Interviewer: What surface of the target does this binder cover?

Designer: A patch of helices and loops on the calponin-homology domain of Rng2, a Ras GTPase-activating-like protein from Schizosaccharomyces pombe. Every structure and effect on binding here is a computed guess, presumably reasonable, but not a measurement.

Interviewer: The target sequence is: LCRVDEAKKWIEECLGTDLGPTSTFEQSLRNGVVLALLVQKFQPDKLIKIFYSNELQFRHSDNINKFLDFIHGIGLPEIFHFELTDIYEGKNLPKVIYCIHALSYFL

The starting minibinder, 81 residues long, is: DPALHRRAEDLIEQLIALIAKAQRTGKMSAADIKALQVAYGDLAVALLAFNSGRQPVKYARTLQKLSDQAQKLIDEVKARN

A model of the two together, with the target as the first chain:
């Protein structure tokens, strides 16, 4: 089963945009922009500043932390959570996909 | 085109500021707040797509169109308030 493709397609439906090929999707998550946009979509009243620039890469952790705050705040069970280093440093991208997949059923 | 990116980010910051002011003061119609929120969300997603480098003509056109619409909305809301 390709859980990466399922997670990508769910986010594409939520955001209303193409996110590119499934083969590059996990790496595309590392700057946190996609995840922060997802937060903004589900919490339109809580505006967040999203950091798009690749030149200020340390700001990408701010994007990721907004997502982690979001999943904590809505009560997603912590067994599904990931840590900043899993995504920002790319150390466990499958765990990030596991989290997104669980989130799609929780919402 | 870096100018399109900078314009979209500037408009996003203006939209955030207007919505934040409206939430603080309570002096903006619900319809205007909703329109600003929609414009913000649409621009933010369009900027992601533009930055991807995929379909650069299509995404640049979309970003420019949404930026123009956001600017018009901002001007109209400011004129009413």
């Amino acid at each position: 089963l390709c859980r990466v493709d399922e997670a990508k397609k769910w986010i594409e439906e939520c955001l209303g945009t193409d996110l590119g090929p499934t083969s590059t999707f996990e790496q595309s998550l590392r700057n946190g922009v996609v995840l922060a946009l997802l937060v903004q979509k589900f919490q339109p009243d809580k505006l967040i500043k999203i950091f798009y620039s690749n030149e200020l890469q340390f700001r990408h952790s701010d994007n990721i932390n907004k997502f982690l705050d979001f999943i904590h705040g809505i009560g997603l069970p912590e067994i599904f959570h990931f840590e900043l280093t899993d995504i920002y440093e790319g150390k466990n991208l499958p765990k990030v996909i596991y989290c997104i997949h669980a989130l799609s059923y929780f919402l | 085109d870096p100018a399109l990116h900078r314009r979209a980010e500037d408009l996003i910051e203006q939209l955030i500021a207007l919505i934040a002011k409206a939430q603080r003061t309570g002096k903006m119609s619900a319809a205007d707040i909703k329109a600003l929120q929609v414009a913000y969300g649409d621009l933010a997603v369009a900027l992601l797509a533009f930055n991807s480098g995929r379909q650069p003509v299509k995404y640049a056109r979309t970003l420019q169109k949404l930026s123009d619409q956001a600017q018009k909305l901002i001007d109209e809301v400011k004129a009413r308030n």

Each step is compared with the baseline, the best design so far. Do E9T and L47D make the binder stick better?

Designer: No, they make predicted binding far worse. The binder's Leu47, on helix 2, rests against the target's Tyr52, which Glu9 on helix 1 only grazes. The variant has no reliable pose. Putting a charge against that ring may be costly, but the two changes aren't separated.

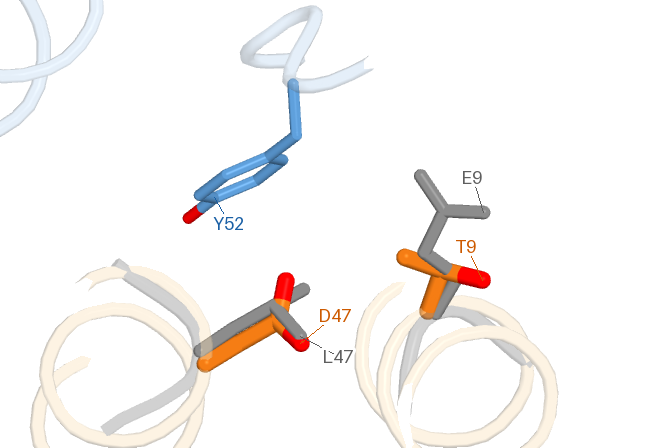
E9T and L47D near the target's Tyr52, overlaid on the earlier pose, with old side chains gray, new ones orange and target residues blue. Only one of the repeated predictions is pictured each time, with dashes for its possible hydrogen bonds; only those that persist from model to model count as bonds in the text.

Interviewer: Would ordering I19V give me a better binder?

Designer: No, a far worse one is predicted. The binder's Ile19, on helix 1, touches the target's Leu47. Valine is just one carbon smaller, yet the variant can't be placed with confidence. That contact alone doesn't explain so large a drop.

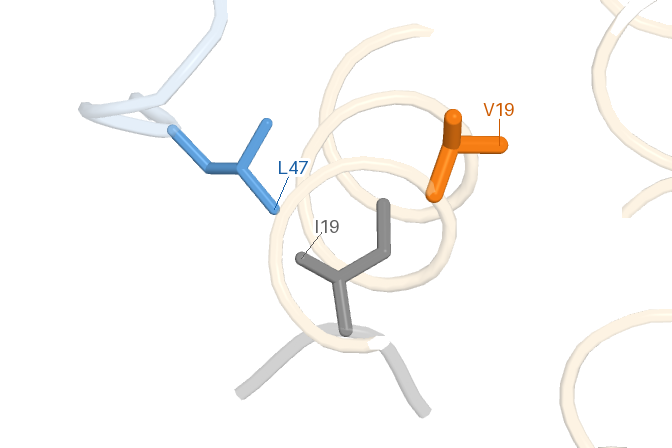
I19V near the target's Leu47, overlaid on the earlier pose.

Interviewer: Give a verdict on E9D with A39I: tighter, looser or the same?

Designer: Tighter, as modelled, so both enter the baseline. The binder's Asp9 loses the faint touch on the target's Tyr52, and position 39, on helix 2, has no steady contact before or after. The binder's Tyr40 also loses a hydrogen bond to the target's Gln40. The contacts don't account for the gain.

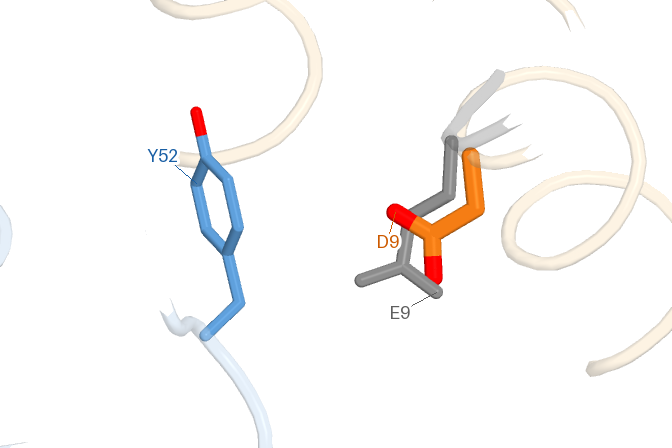
E9D with the target's Tyr52.

Interviewer: Do Q37H and A44W make the association less stable?

Designer: Yes, much less stable in the prediction. On binder helix 2, Gln37 lies against the target's Leu47, whereas His37 meets its Pro44, Asp45 and Lys46, hydrogen-bonding to the Lys46 backbone. Replacing Ala44 trades a backbone hydrogen bond to the target's Tyr52 for packing against its Leu37, Ile50 and Tyr52. Other contacts appear, but the binder's Leu47 leaves the target's Tyr52 and its Leu48 leaves the target's Val34. The added bulk may disturb a close fit.

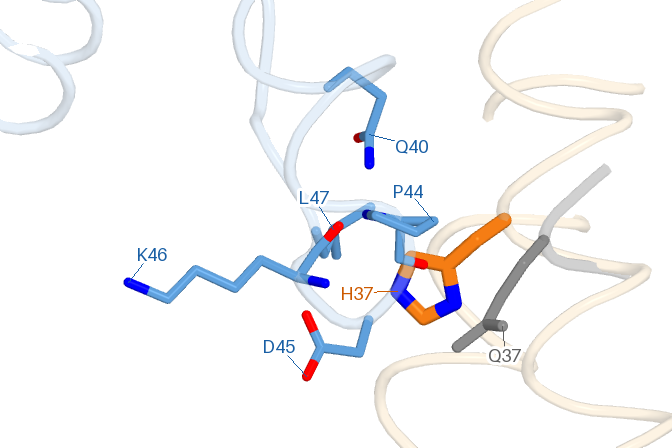
Q37H with the target's Gln40, Pro44, Asp45, Lys46 and Leu47.

Interviewer: Is binding worse or better with L47M and L48Y?

Designer: Neither; predicted binding is about the same, and the baseline stays. On binder helix 2, Met47 keeps leucine's contact with the target's Tyr52. Tyr48 still covers the target's Val34 and Leu37, and adds its Thr17, Leu19 and Val33. This patch seems to accept larger side chains without rewarding them.

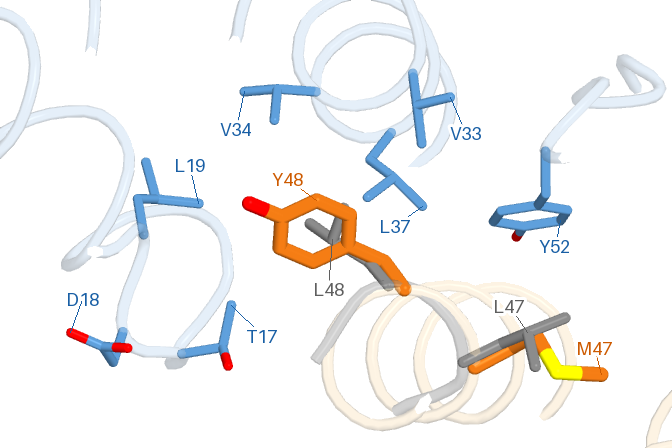
L48Y and L47M with the target's Thr17, Leu19, Val33, Val34, Leu37 and Tyr52.

Interviewer: Imagine the baseline with only Y40F and R54Q changed. How would its affinity compare?

Designer: Lower affinity is expected. On binder helix 2, Phe40 still lies against the target's Gln40 and Leu47, but lacks the hydroxyl that bonds to its Ile48 backbone. The binder's loop residue Arg54 forms a salt bridge and a backbone hydrogen bond with the target's Asp18, and lies along its Leu19 and Gly20. Shorter, neutral Gln54 merely brushes Gly20. Either loss could matter.

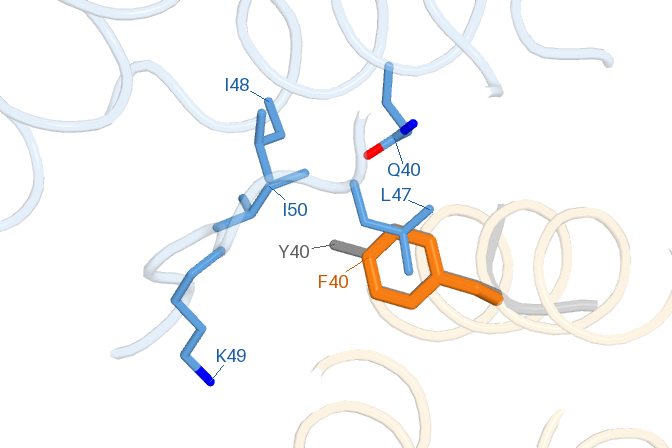
Y40F with the target's Gln40 and Leu47 through Ile50.

Interviewer: Do Y40E and V45Y help the binder stick?

Designer: No, predicted binding is far worse, with no dependable pose. Glutamate puts a charge where the binder's ring covers the target's Gln40 and Leu47. Tyrosine adds bulk where Val45, also on helix 2, meets the target's Thr17. Both are plausible culprits.

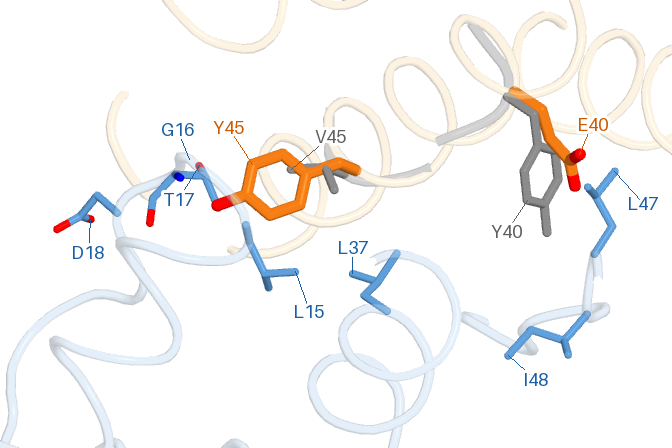
V45Y and Y40E, overlaid on the earlier pose, with target residues including Thr17, Leu37, Leu47 and Ile48.

Interviewer: Would Y40F with R54P give me a better binder?

Designer: No, a far worse one is expected, and no convincing pose emerges. Besides the lost hydroxyl at binder position 40, proline can't replace arginine's pairing with the target's Asp18, and it may constrain the binder's loop.

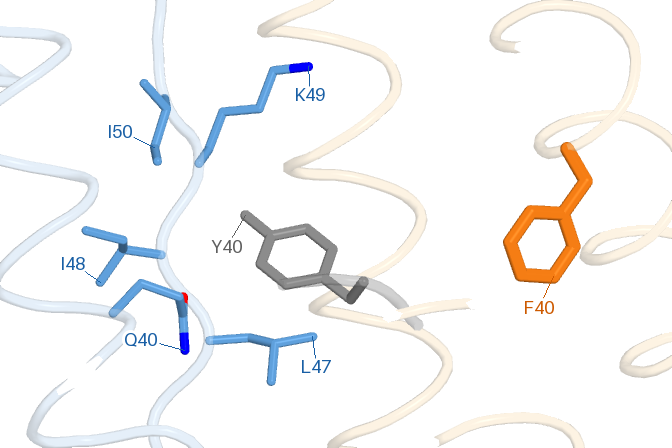
Y40F, overlaid on the earlier pose, with the target's Gln40 and Leu47 through Ile50.

Interviewer: Your verdict on Y40F alone: tighter, looser or the same?

Designer: Tighter by prediction, and it joins the baseline. The ring stays against the target's Gln40 and Leu47, so the hydrogen bond to its Ile48 appears dispensable. This also points to the replacement of the binder's Arg54 as the trouble in both earlier Y40F pairs.

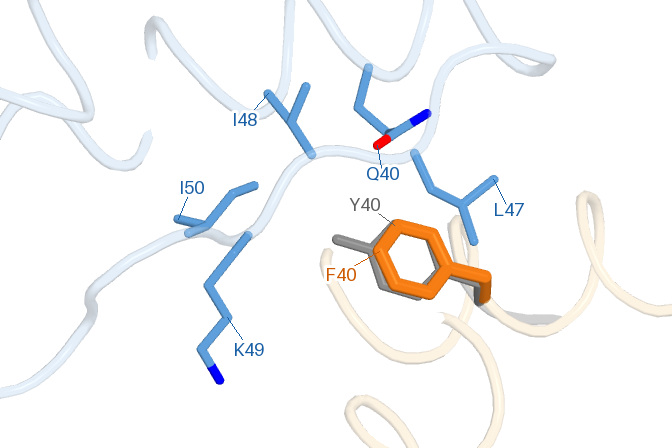
Y40F beside the target's Gln40 and Leu47 through Ile50.

Interviewer: Do Q37F and F40S destabilize the association?

Designer: Yes, the modelled association is far less stable, with no trustworthy pose. In the baseline, the binder's Gln37 touches the target's Asp45 and Leu47. Phenylalanine can't offer glutamine's polar end, while Ser40 is probably too small to cover the target's Gln40 and Leu47. Neither can be blamed alone.

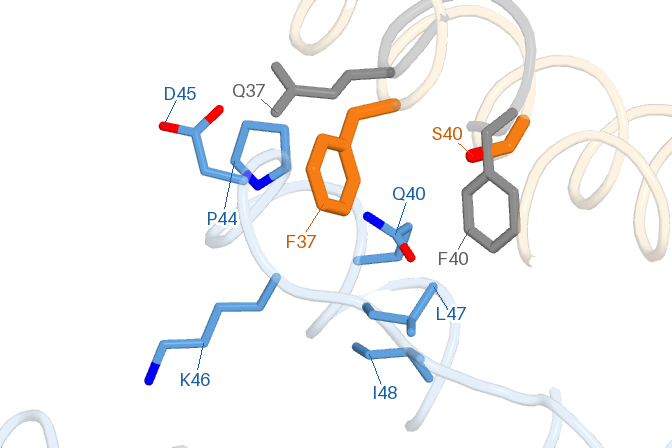
Q37F and F40S with the target's Gln40 and Pro44 through Ile48.

Interviewer: Is binding worse or better with E13Y?

Designer: Worse, as predicted by the model. Glu13, on binder helix 1, forms a salt bridge with the target's Lys49. Tyrosine lacks that charge, and the binder adopts a different pose, with Tyr13 against the target's Arg3, Tyr98 and His101. The charge pair may help position the binder.

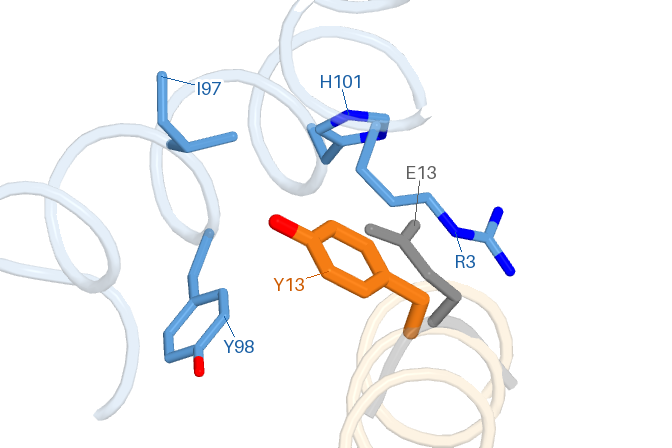
E13Y with the target's Arg3, Ile97, Tyr98 and His101, the old binder overlaid on the new pose.

Interviewer: Suppose the only change is E13D. How does affinity compare?

Designer: Computed affinity is higher, making this the baseline. The shorter acid keeps the bridge to the target's Lys49, and the binder's Asp9 now joins it. The binder's His5 also reaches the target's Tyr52, and its Ile16 the target's Leu47. Perhaps helix 1 can settle closer.

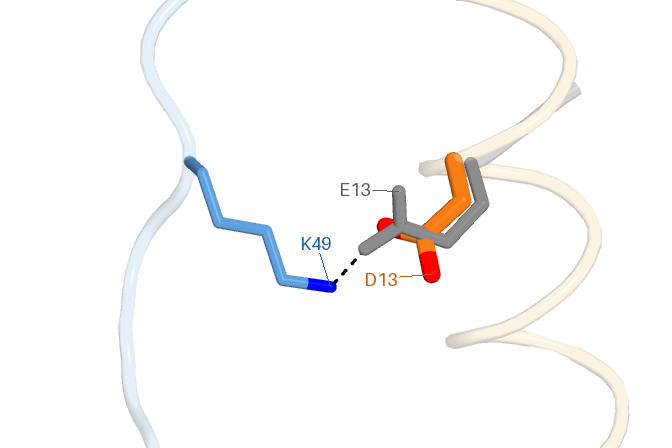
E13D with the target's Lys49.

Interviewer: Do D13P and N51D make it stick better?

Designer: No, modelled binding is far worse, and the pose is uncertain. Proline removes an acid facing the target's Lys49 and may distort binder helix 1. On helix 2, aspartate adds charge where Asn51 skims the target's Tyr52. Their separate costs are unknown.

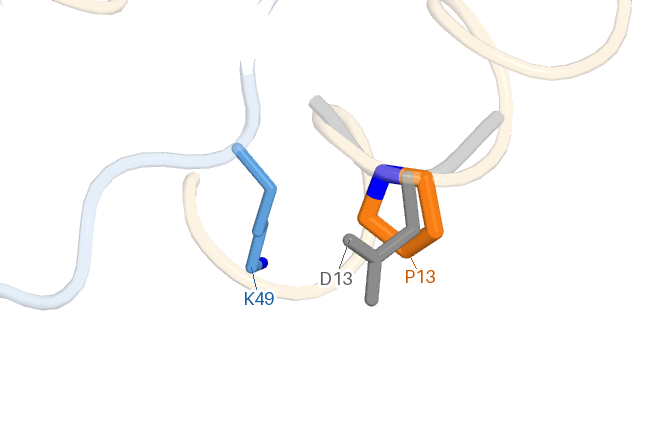
D13P near the target's Lys49, overlaid on the earlier pose.

Interviewer: Would ordering I12L with I19V get me a better binder?

Designer: Yes, a better one is predicted, and both carry forward. On binder helix 1, Ile12 hardly reaches the target's Lys49, whereas Leu12 sits against its Tyr52, which the binder's His5 leaves. Val19 keeps the contact with the target's Leu47, and the binder's Gln37 gains a hydrogen bond to the target's Asp45 backbone. Since I19V alone fares so badly in the starting design, its effect seems to depend on the surrounding sequence.

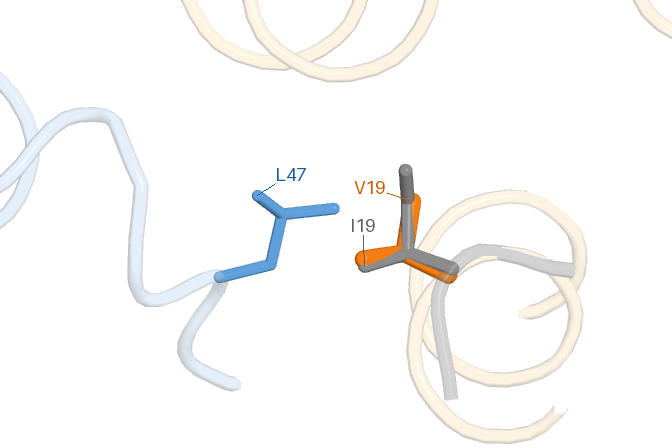
I19V with the target's Leu47.

Interviewer: And F40Y: tighter, looser or the same?

Designer: About the same in the prediction, so the baseline keeps Phe40. Tyrosine restores the hydrogen bond to the target's Ile48 backbone and still covers its Gln40 and Leu47. In neither background does the hydroxyl help, possibly because its bond at best repays the cost of leaving water.

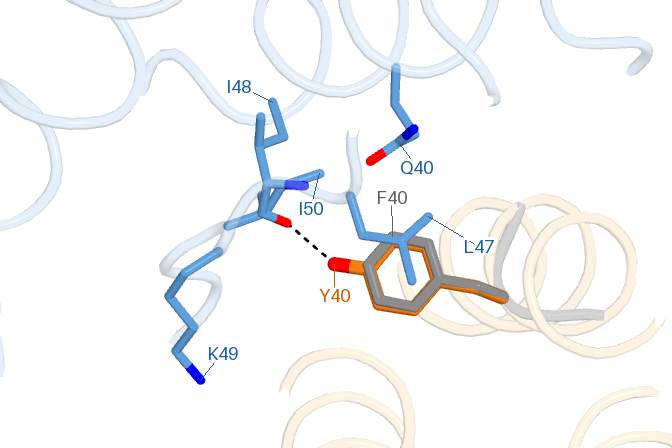
F40Y with the target's Gln40 and Leu47 through Ile50.

Interviewer: Do I16D and N51F make the association less stable?

Designer: Yes, far less stable as computed, with no clear pose. The binder's Ile16, on helix 1, nestles against the target's Leu47 and Lys49, and aspartate probably suits that packing poorly despite the nearby positive charge. Phe51 might also crowd the target's Tyr52, which asparagine only grazes.

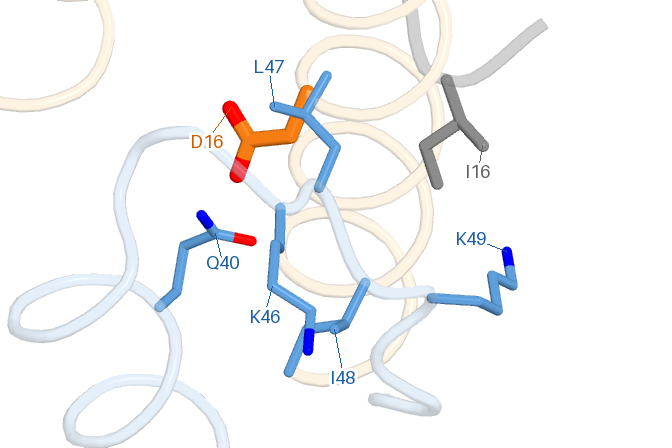
I16D, overlaid on the earlier pose, with the target's Gln40 and Lys46 through Lys49.

Interviewer: Which design comes out best overall?

Designer: The one carrying E9D, I12L, E13D, I19V, A39I and Y40F. It is predicted to bind far better than the start, with a confidently modelled interface.

Its sequence is: DPALHRRADDLLDQLIALVAKAQRTGKMSAADIKALQVIFGDLAVALLAFNSGRQPVKYARTLQKLSDQAQKLIDEVKARN

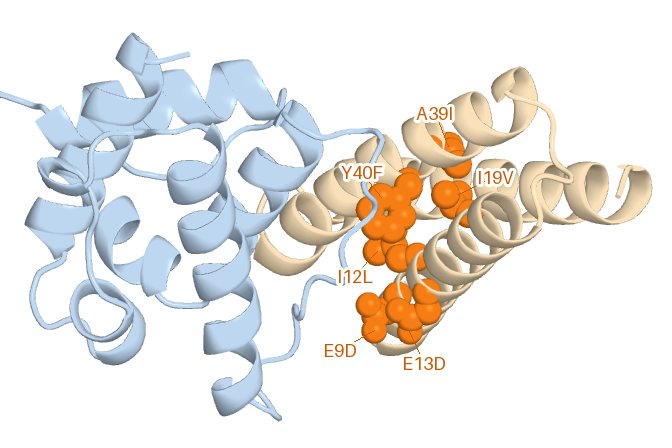
The whole final complex, target pale blue and binder pale orange, with side chains that differ from the start as orange spheres.

Interviewer: What does this target want from a binder?

Designer: The predictions favor nonpolar packing flanked by charge pairs. On binder helix 1, that means short acids at 9 and 13 for the target's Lys49, leucine at 12 for its Tyr52, and branched nonpolar residues at 16 and 19 for its Leu47.

On helix 2, they favor an aromatic ring at 40, with no need for a hydroxyl, and glutamine at 37 for the target's Asp45. The binder's small Ala44 and nonpolar Leu47 meet the target's Tyr52, while Val45 and Leu48 cover the target's Thr17, Val34 and Leu37. In the binder's loop, they favor Arg54, paired with the target's Asp18.

They disfavor losing the charge at binder position 13 or 54. Acids at 16, 40 or 47, prolines at 13 or 54, and bulky rings at 37 or 44 also look risky, though each appears only alongside another change. Extra contacts alone don't ensure better predicted binding.